Scientist: The surface our nanobody covers on this DnaA N-terminal domain-containing protein is a mostly helical patch, with exposed aromatic rings and a loop arginine.

The target is: MHVDESVSGGGGSGGGNGSTEAAAAWGRVKRRLRAELGEDVFASWFARLELDCVVGGTARLTVPTRFLKSWIESHYLDRVLNTFKAEVEEIGRIEVGVRGTTAPVRPTRSRRHASLTLS

The starting nanobody is: QVQLVESVGGLVQPGDSLRLSCAASGPGFSRYNMAWFRQVPGKEREFVSHIFPEGITLYADSVEGRFTISRDSAKRTVYLQMNTLAPEDTAAYYCAASRVVLVDDSDIDNVDSWGQGTLVTVSS

Computed backbone of the complex, before any changes:
Amino acid sequence: MHVDESVSGGGGSGGGNGSTEAAAAWGRVKRRLRAELGEDVFASWFARLELDCVVGGTARLTVPTRFLKSWIESHYLDRVLNTFKAEVEEIGRIEVGVRGTTAPVRPTRSRRHASLTLS
Amino acid sequence: QVQLVESVGGLVQPGDSLRLSCAASGPGFSRYNMAWFRQVPGKEREFVSHIFPEGITLYADSVEGRFTISRDSAKRTVYLQMNTLAPEDTAAYYCAASRVVLVDDSDIDNVDSWGQGTLVTVSS
């Protein structure tokens, strides 16, 4: 068991916010994935993966496109789960969703969804 | 690093088609993801399309169904077939190469090599 005193000035009870602790754990998960898989793989598949919430042992993650969701689910779901579980034992399941499935609130930002084309 | 040169663009009418090409020189073409981005002056450069080394393709929602990206390994060339052009397609088009998958506008910093750009104008 790796014991880590990684408290950034606020102590173990900084703000008393469960979502803050989950966010910090997610930061550690991304760092581990980058170290294990290398820069190109991380940049391609995980850099855009964000934590939305943790509910009932399920980590709900998001990506900007359906293509990225499908790819991660098919190739990386077990690795993400195992890596997250190593940081937060209570995590037993990963769900991946797509960001921006609702109407844009601020159209001046040019964020576009990539579409998968099978030939 | 691979060097990229786009074909001459053009001035076309709404509804017209135009095909851009991007010739690659230097080592490693077969290992690069290739893409097209475009930029309207005063706006951020935006993702248009991506093609994997093995040929799987991605498109921005705004061009899907109208544009087709392809690549030819023997000629070391990437193409963008643009059909049903509209005034909103007016932009400088840039060929891009990367070892990293490119999926949207935020990937500008993940591009390893850019072409010089070529202007496409769709007039009314």
């Amino acid at each position: 068991m790796h014991v880590d005193e990684s408290v950034s000035g606020g102590g173990g009870s900084g703000g008393g916010n469960g979502s803050t602790e989950a966010a910090a754990a997610w930061g550690r998960v991304k760092r581990r994935l980058r170290a294990e898989l290398g820069e190109d793989v991380f940049a391609s598949w995980f850099a855009r993966l964000e934590l939305d919430c943790v509910v009932g042992g399920t980590a709900r993650l998001t990506v900007p496109t359906r293509f990225l969701k499908s790819w991660i689910e098919s190739h990386y779901l077990d690795r993400v789960l195992n890596t997250f579980k190593a940081e937060v034992e209570e995590i037993g399941r990963i769900e991946v969703g797509v960001r921006g499935t609702t109407a844009p609130v601020r159209p001046t930002r040019s964020r576009r969804h990539a579409s998968l084309t099978l030939s | 690093q691979v060097q990229l040169v786009e074909s001459v663009g053009g001035l076309v009418q709404p509804g017209d088609s135009l095909r851009l090409s991007c010739a690659a020189s230097g080592p490693g073409f077969s290992r690069y993801n290739m893409a097209w981005f475009r930029q309207v002056p005063g706006k951020e450069r935006e993702f248009v399309s991506h093609i994997f080394p093995e040929g799987i393709t991605l498109y921005a929602d705004s061009v899907e169904g109208r544009f087709t990206i392809s690549r030819d390994s023997a000629k070391r060339t990437v193409y963008l077939q643009m059909n049903t052009l509209a005034p909103e397609d007016t932009a400088a088009y840039y060929c891009a190469a990367s070892r990293v998958v490119l999926v949207d506008d935020s990937d500008i910093d993940n591009v390893d090599s850019w072409g010089q750009g070529t202007l496409v104008t769709v007039s009314s």

How do they meet?

Colleague: Every structure and binding outcome here is a computational prediction rather than a measurement. Numbering sequentially along each chain, the binder's CDR2 sets Phe52 against target Trp45 and Phe67, and Leu58 against Phe67. In CDR3, Val100 covers target Ala43 and Ser44, while Val101 touches Ser44 and Trp45 and makes backbone hydrogen bonds to Ser44 and Arg48. Binder Val103 meets Arg48, Phe67 and Leu68, and Asp107 forms a salt bridge with Arg48.

Scientist: Give me a call on the binder swaps L58N+Y59E: keep, cut, or indifferent?

Colleague: Keep; predicted binding improves, so this becomes the template, the best design so far. Asn58 touches target Phe67 as leucine did, and position 59 has no lasting contact before or after. The pose shifts, but these contacts don't explain the gain.

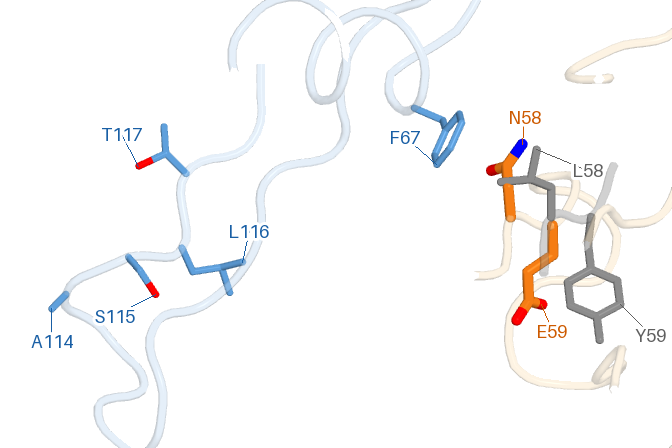
L58N+Y59E with target Phe67 and Ala114 through Thr117, showing old side chains in gray, new ones in orange and target residues in blue. Throughout, dashed lines are the polar contacts of just the one model drawn; the text counts only contacts that most of the models share.

Scientist: Is binding lost with N58M+V100A?

Colleague: Yes, predicted binding declines sharply, and no reliable pose emerges. Alanine may be too small to replace Val100 against target Ala43 and Ser44, though methionine beside Phe67 could also be responsible.

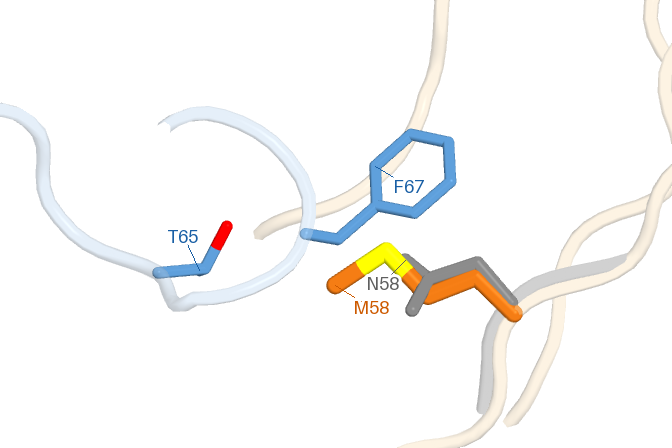
N58M laid onto the template's pose, with target Thr65 and Phe67.

Scientist: Is I56L+D104H a gain-of-affinity change?

Colleague: No, it reduces predicted affinity. In CDR2, Leu56 keeps isoleucine's contact with target Trp71. In CDR3, His104 adds target Pro64 to aspartate's contact with Thr65. However, binder Val103 loses Arg48, which suggests the loop sits less well.

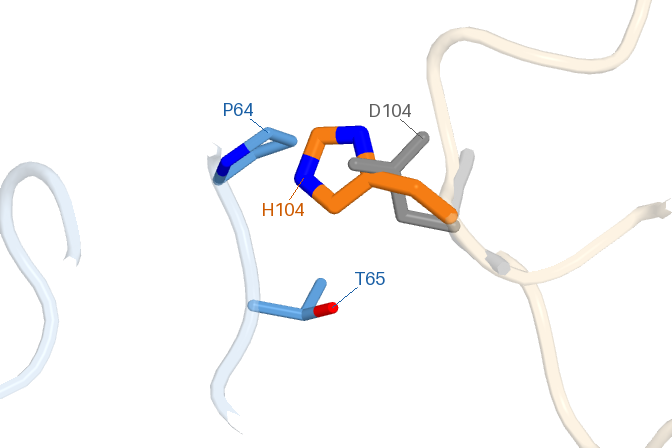
D104H with target Pro64 and Thr65.

Scientist: Does R99Y+V100I do anything to binding at all?

Colleague: Yes, it greatly weakens modelled binding, leaving the placement uncertain. In the template, Arg99 grazes target Asp40 and Ser44, and Val100 rests on Ala43 and Ser44. A rigid ring or an extra methyl group might crowd that helix, but the effects can't be separated.

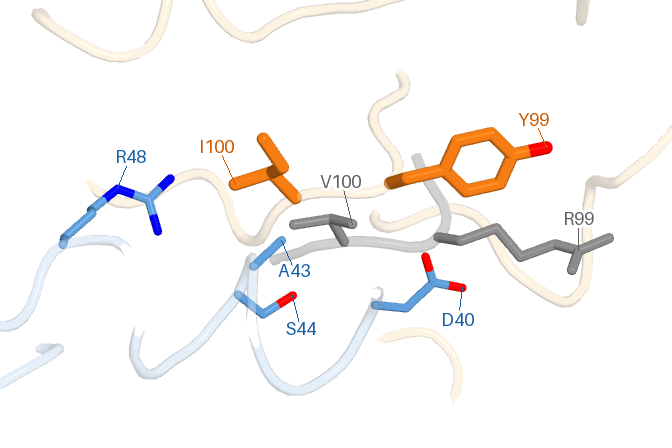
R99Y+V100I with target Asp40, Ala43, Ser44 and Arg48.

Scientist: Suppose V101P+S106D were introduced. What would happen to binding?

Colleague: It would probably weaken severely; the prediction finds no convincing pose. Binder Ser106 has no stable contact, whereas Val101 makes backbone hydrogen bonds to target Ser44 and Arg48. Proline lacks an amide hydrogen and restricts the backbone, making it the likelier culprit.

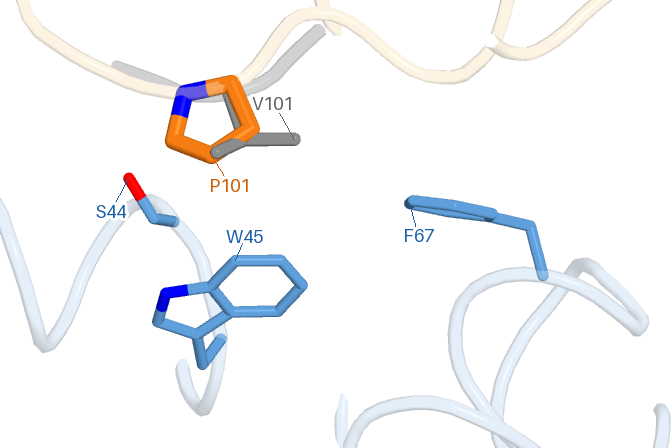
V101P laid onto the template's pose, with target Ser44, Trp45 and Phe67.

Scientist: Label the F52I+P53R candidate as gain, loss, or neutral.

Colleague: A predicted gain, and the new template. Ile52 touches target Trp45, Phe67 and Trp71, as Phe52 does in the previous template, and neither residue at 53 holds a contact. Elsewhere, binder His50 now reaches Phe67 and Glu54 reaches Trp71. A smaller side chain, release of proline's constraint, or both may let CDR2 settle against the rings.

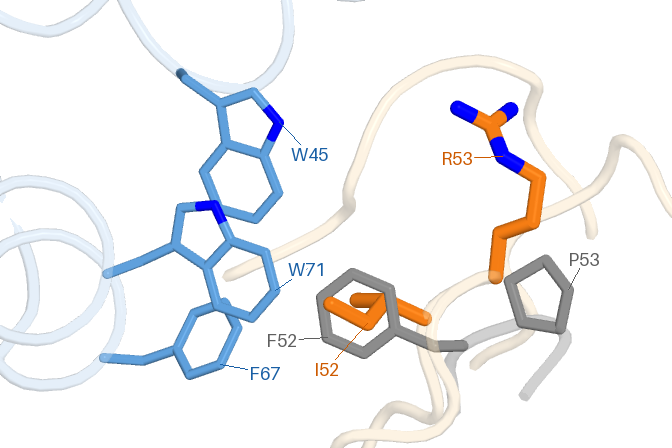
F52I+P53R with target Trp45, Phe67 and Trp71.

Scientist: Keep, cut, or indifferent on D104E+N110H?

Colleague: Indifferent; computed binding is about flat, so the template stays. The longer Glu104 trades target Thr65 for Pro64 and a salt bridge with Arg48, while position 110 in CDR3 brushes Ala43 instead of Arg48. The pose moves and binder Glu64 loses its salt bridge to target Arg66, so the changes may cancel.

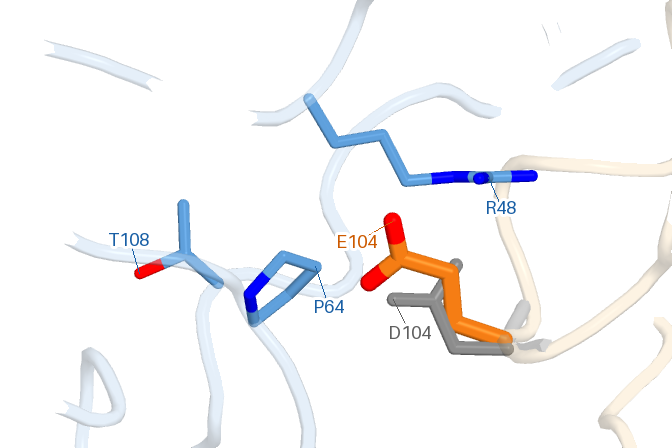
D104E with target Arg48, Pro64 and Thr108, the old binder laid onto the new pose.

Scientist: Do we lose binding with I56V+N58D?

Colleague: No, predicted binding improves, and this candidate becomes the template. Val56 touches both target Phe67 and Trp71, where isoleucine reached only Trp71. Asp58 retains asparagine's contact with Phe67, although binder Glu64 loses its bridge to Arg66. The compact valine may fit the rings better, but the new charge at 58 could matter too.

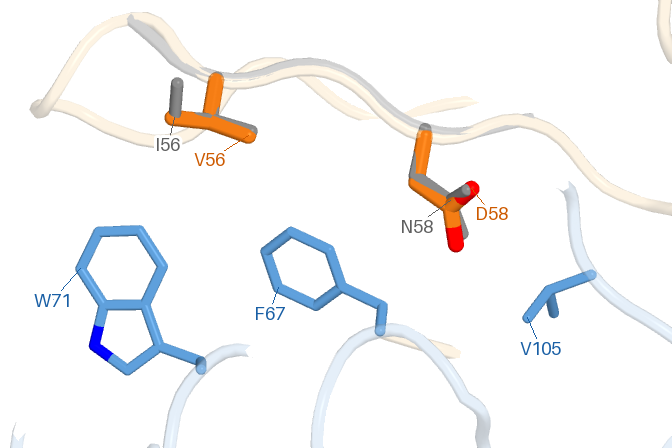
I56V+N58D with target Phe67, Trp71 and Val105, the old binder laid onto the new pose.

Scientist: Does D58L+E59Y raise affinity?

Colleague: No, expected affinity falls steeply. With the starting residues restored, position 58 still meets target Phe67 and 59 still lacks a steady partner. Yet the binder shifts, separating its His50 from Phe67 and its Val56 from Trp71. The polar pair may help position CDR2, even though leucine looks a natural partner for a ring.

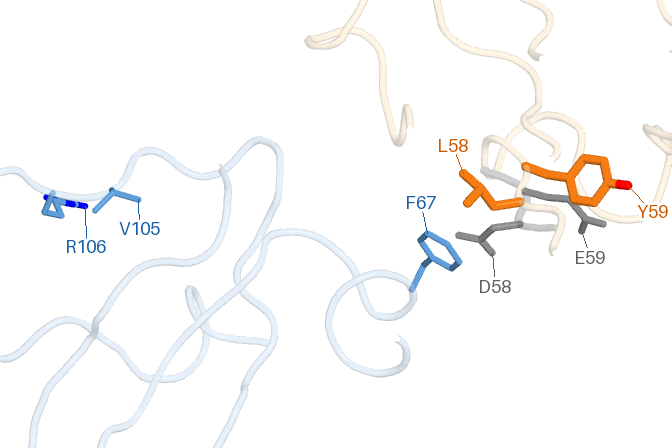
D58L+E59Y with target Phe67, Val105 and Arg106.

Scientist: Does D58Q+D107Q affect binding at all?

Colleague: Yes, it weakens it in the prediction. Gln58 stays on target Phe67, while Gln107 replaces the salt bridge to Arg48 with a hydrogen bond and packing. Binder Asp104 gains a salt bridge to Arg48 and Ser106 a hydrogen bond, but Val101 loses its backbone bond there and Val103 leaves target Thr65. The rearranged network seems an incomplete substitute.

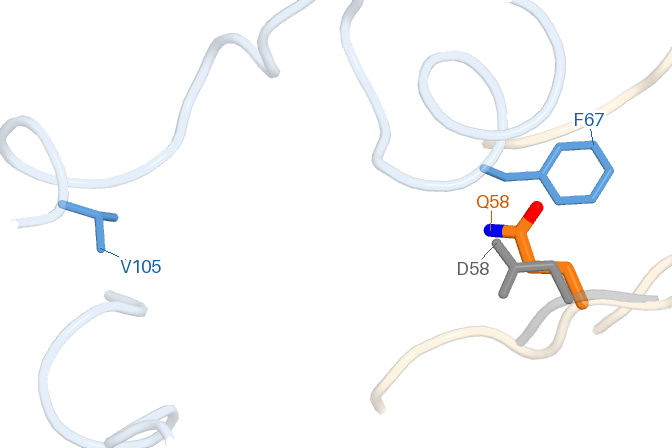
D58Q with target Phe67 and Val105.

Scientist: Suppose we introduce E54P+V56P. What happens?

Colleague: Binding is expected to weaken greatly. Both positions still touch target Trp71, but the pose changes, and binder positions 56 and 52 lose Phe67. Prolines so close together may bend CDR2 away from that ring.

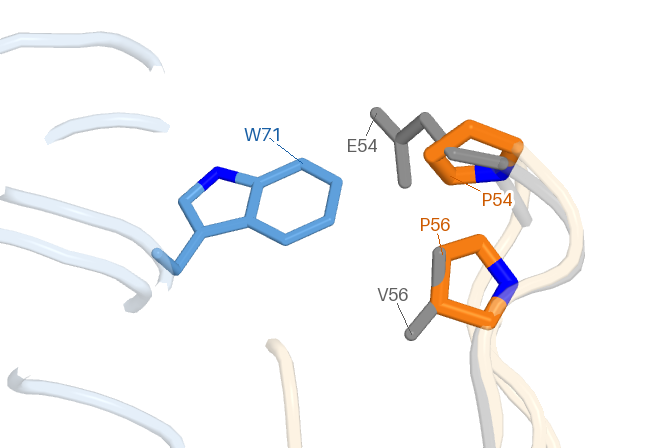
E54P+V56P with target Trp71, the old binder laid onto the new pose.

Scientist: Gain, loss, or neutral for I52F+E54D?

Colleague: A large predicted loss, with a shifted pose. Phe52 keeps target Trp45 and Trp71 but misses Phe67, and the shorter Asp54 only skims Trp71, where glutamate lay against it. Phenylalanine reaches Phe67 in earlier designs, so its fit probably depends on the surrounding loop.

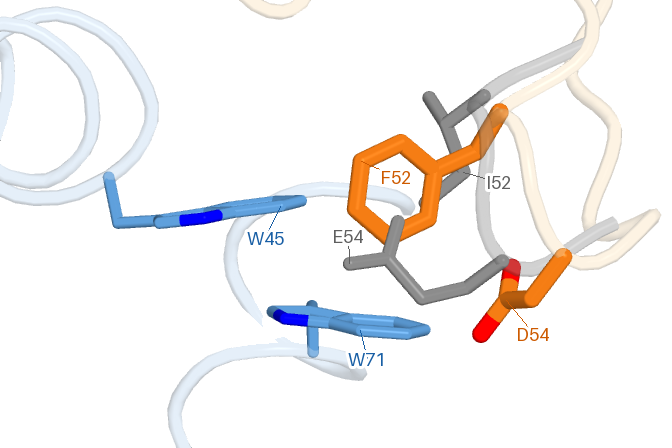
I52F+E54D with target Trp45 and Trp71, the old binder laid onto the new pose.

Scientist: What's your call on I52Y+D58E?

Colleague: Cut; modelled binding is far worse. Glu58 preserves the charge and the contact with target Phe67. Tyr52 keeps Trp45 and Trp71 but loses Phe67 as the binder moves. That echoes the previous candidate, suggesting this template accommodates a ring at 52 poorly.

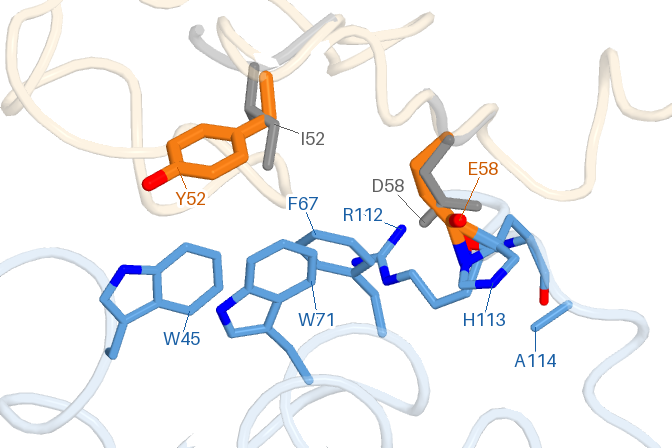
I52Y+D58E with target Trp45, Phe67, Trp71 and Arg112 through Ala114.

Scientist: Is binding lost with I52P+E59A?

Colleague: Yes, it is predicted to drop heavily, with no dependable pose. Binder Glu59 has no regular contact to lose, while Ile52 lies against target Trp45, Phe67 and Trp71. Proline could distort that packing, although an indirect effect of alanine remains possible.

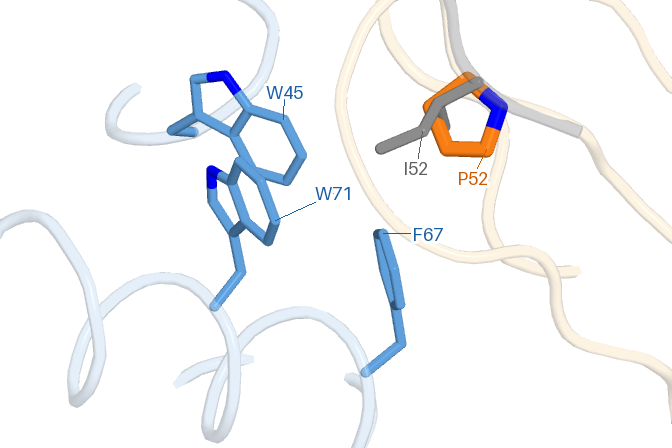
I52P with target Trp45, Phe67 and Trp71.

Scientist: Is I52N+D58Y a gain-of-affinity pair?

Colleague: No, computed affinity is much lower, and the binder can't be placed with confidence. Asparagine puts a polar amide where Ile52 met the target's aromatic cluster, and tyrosine adds bulk where Asp58 met Phe67. Either could spoil the fit.

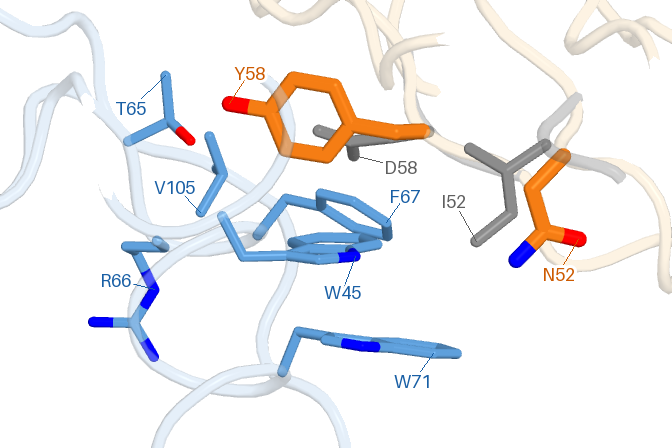
I52N+D58Y laid onto the template's pose, with target residues including Trp45, Phe67 and Trp71.

Scientist: Does E59Q+R99K do anything to binding?

Colleague: Not really; it's about neutral in the prediction, and the template stays. Position 59 remains without a steady partner. The pose shifts, and Lys99 only grazes target Asp40 and Ser44, where arginine formed a salt bridge with Asp40. Neither that bridge nor the charge at 59 appears essential.

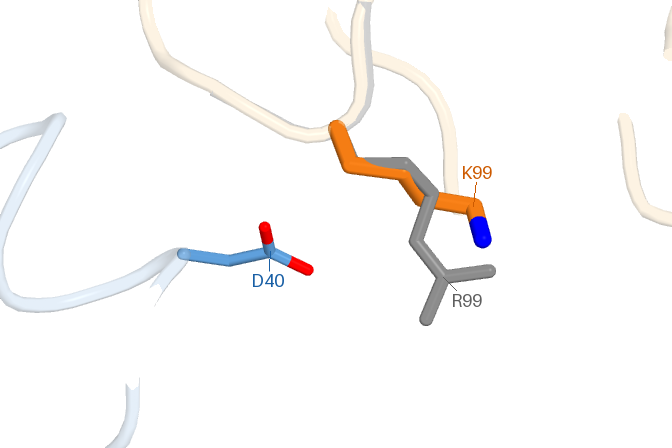
R99K with target Asp40, the old binder laid onto the new pose.

Scientist: Suppose the swaps were E59L+V103L. How would binding respond?

Colleague: It is predicted to weaken greatly. Leu103 keeps target Arg48, Phe67 and Leu68 but loses Thr65. In the altered pose, target Arg109 gains a backbone hydrogen bond with binder Leu59 and a salt bridge with binder Asp61. Those additions apparently don't compensate, and either swap might be displacing the binder.

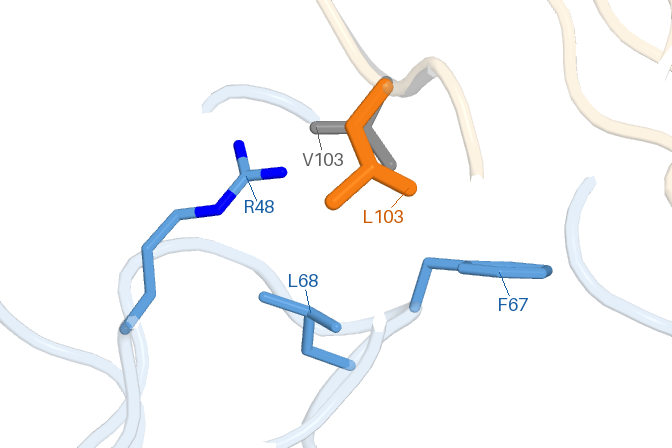
V103L with target Arg48, Phe67 and Leu68, the old binder laid onto the new pose.

Scientist: Which design comes out best overall?

Colleague: The template carrying F52I+P53R+I56V+L58D+Y59E relative to the start. Its predicted binding is far better, and its interface is modelled with confidence.

Its sequence is: QVQLVESVGGLVQPGDSLRLSCAASGPGFSRYNMAWFRQVPGKEREFVSHIIREGVTDEADSVEGRFTISRDSAKRTVYLQMNTLAPEDTAAYYCAASRVVLVDDSDIDNVDSWGQGTLVTVSS

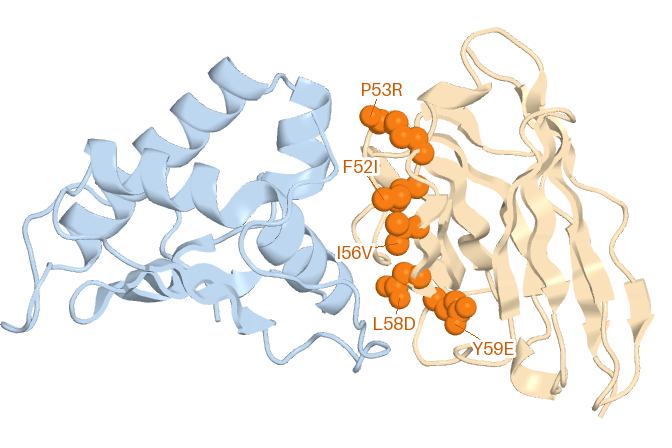
The whole final complex, with the target pale blue, the binder pale orange and side chains that differ from the start as orange spheres.

Scientist: So what does this target want from a binder?

Colleague: The predictions favor a CDR2 fitted to target Trp45, Phe67 and Trp71: branched aliphatic Ile52 and Val56, supported by His50 and Glu54, with a short polar residue at 58 and glutamate or glutamine at 59. In CDR3, they favor keeping compact valines at 100, 101 and 103, the backbone bonds from Val101 to target Ser44 and Arg48, and Asp107 paired with Arg48.

They disfavor proline at the contacting positions tried, aromatic or polar replacements for Ile52, and bulkier residues at 58. Because the swaps come in pairs, each preference for a single position remains an inference.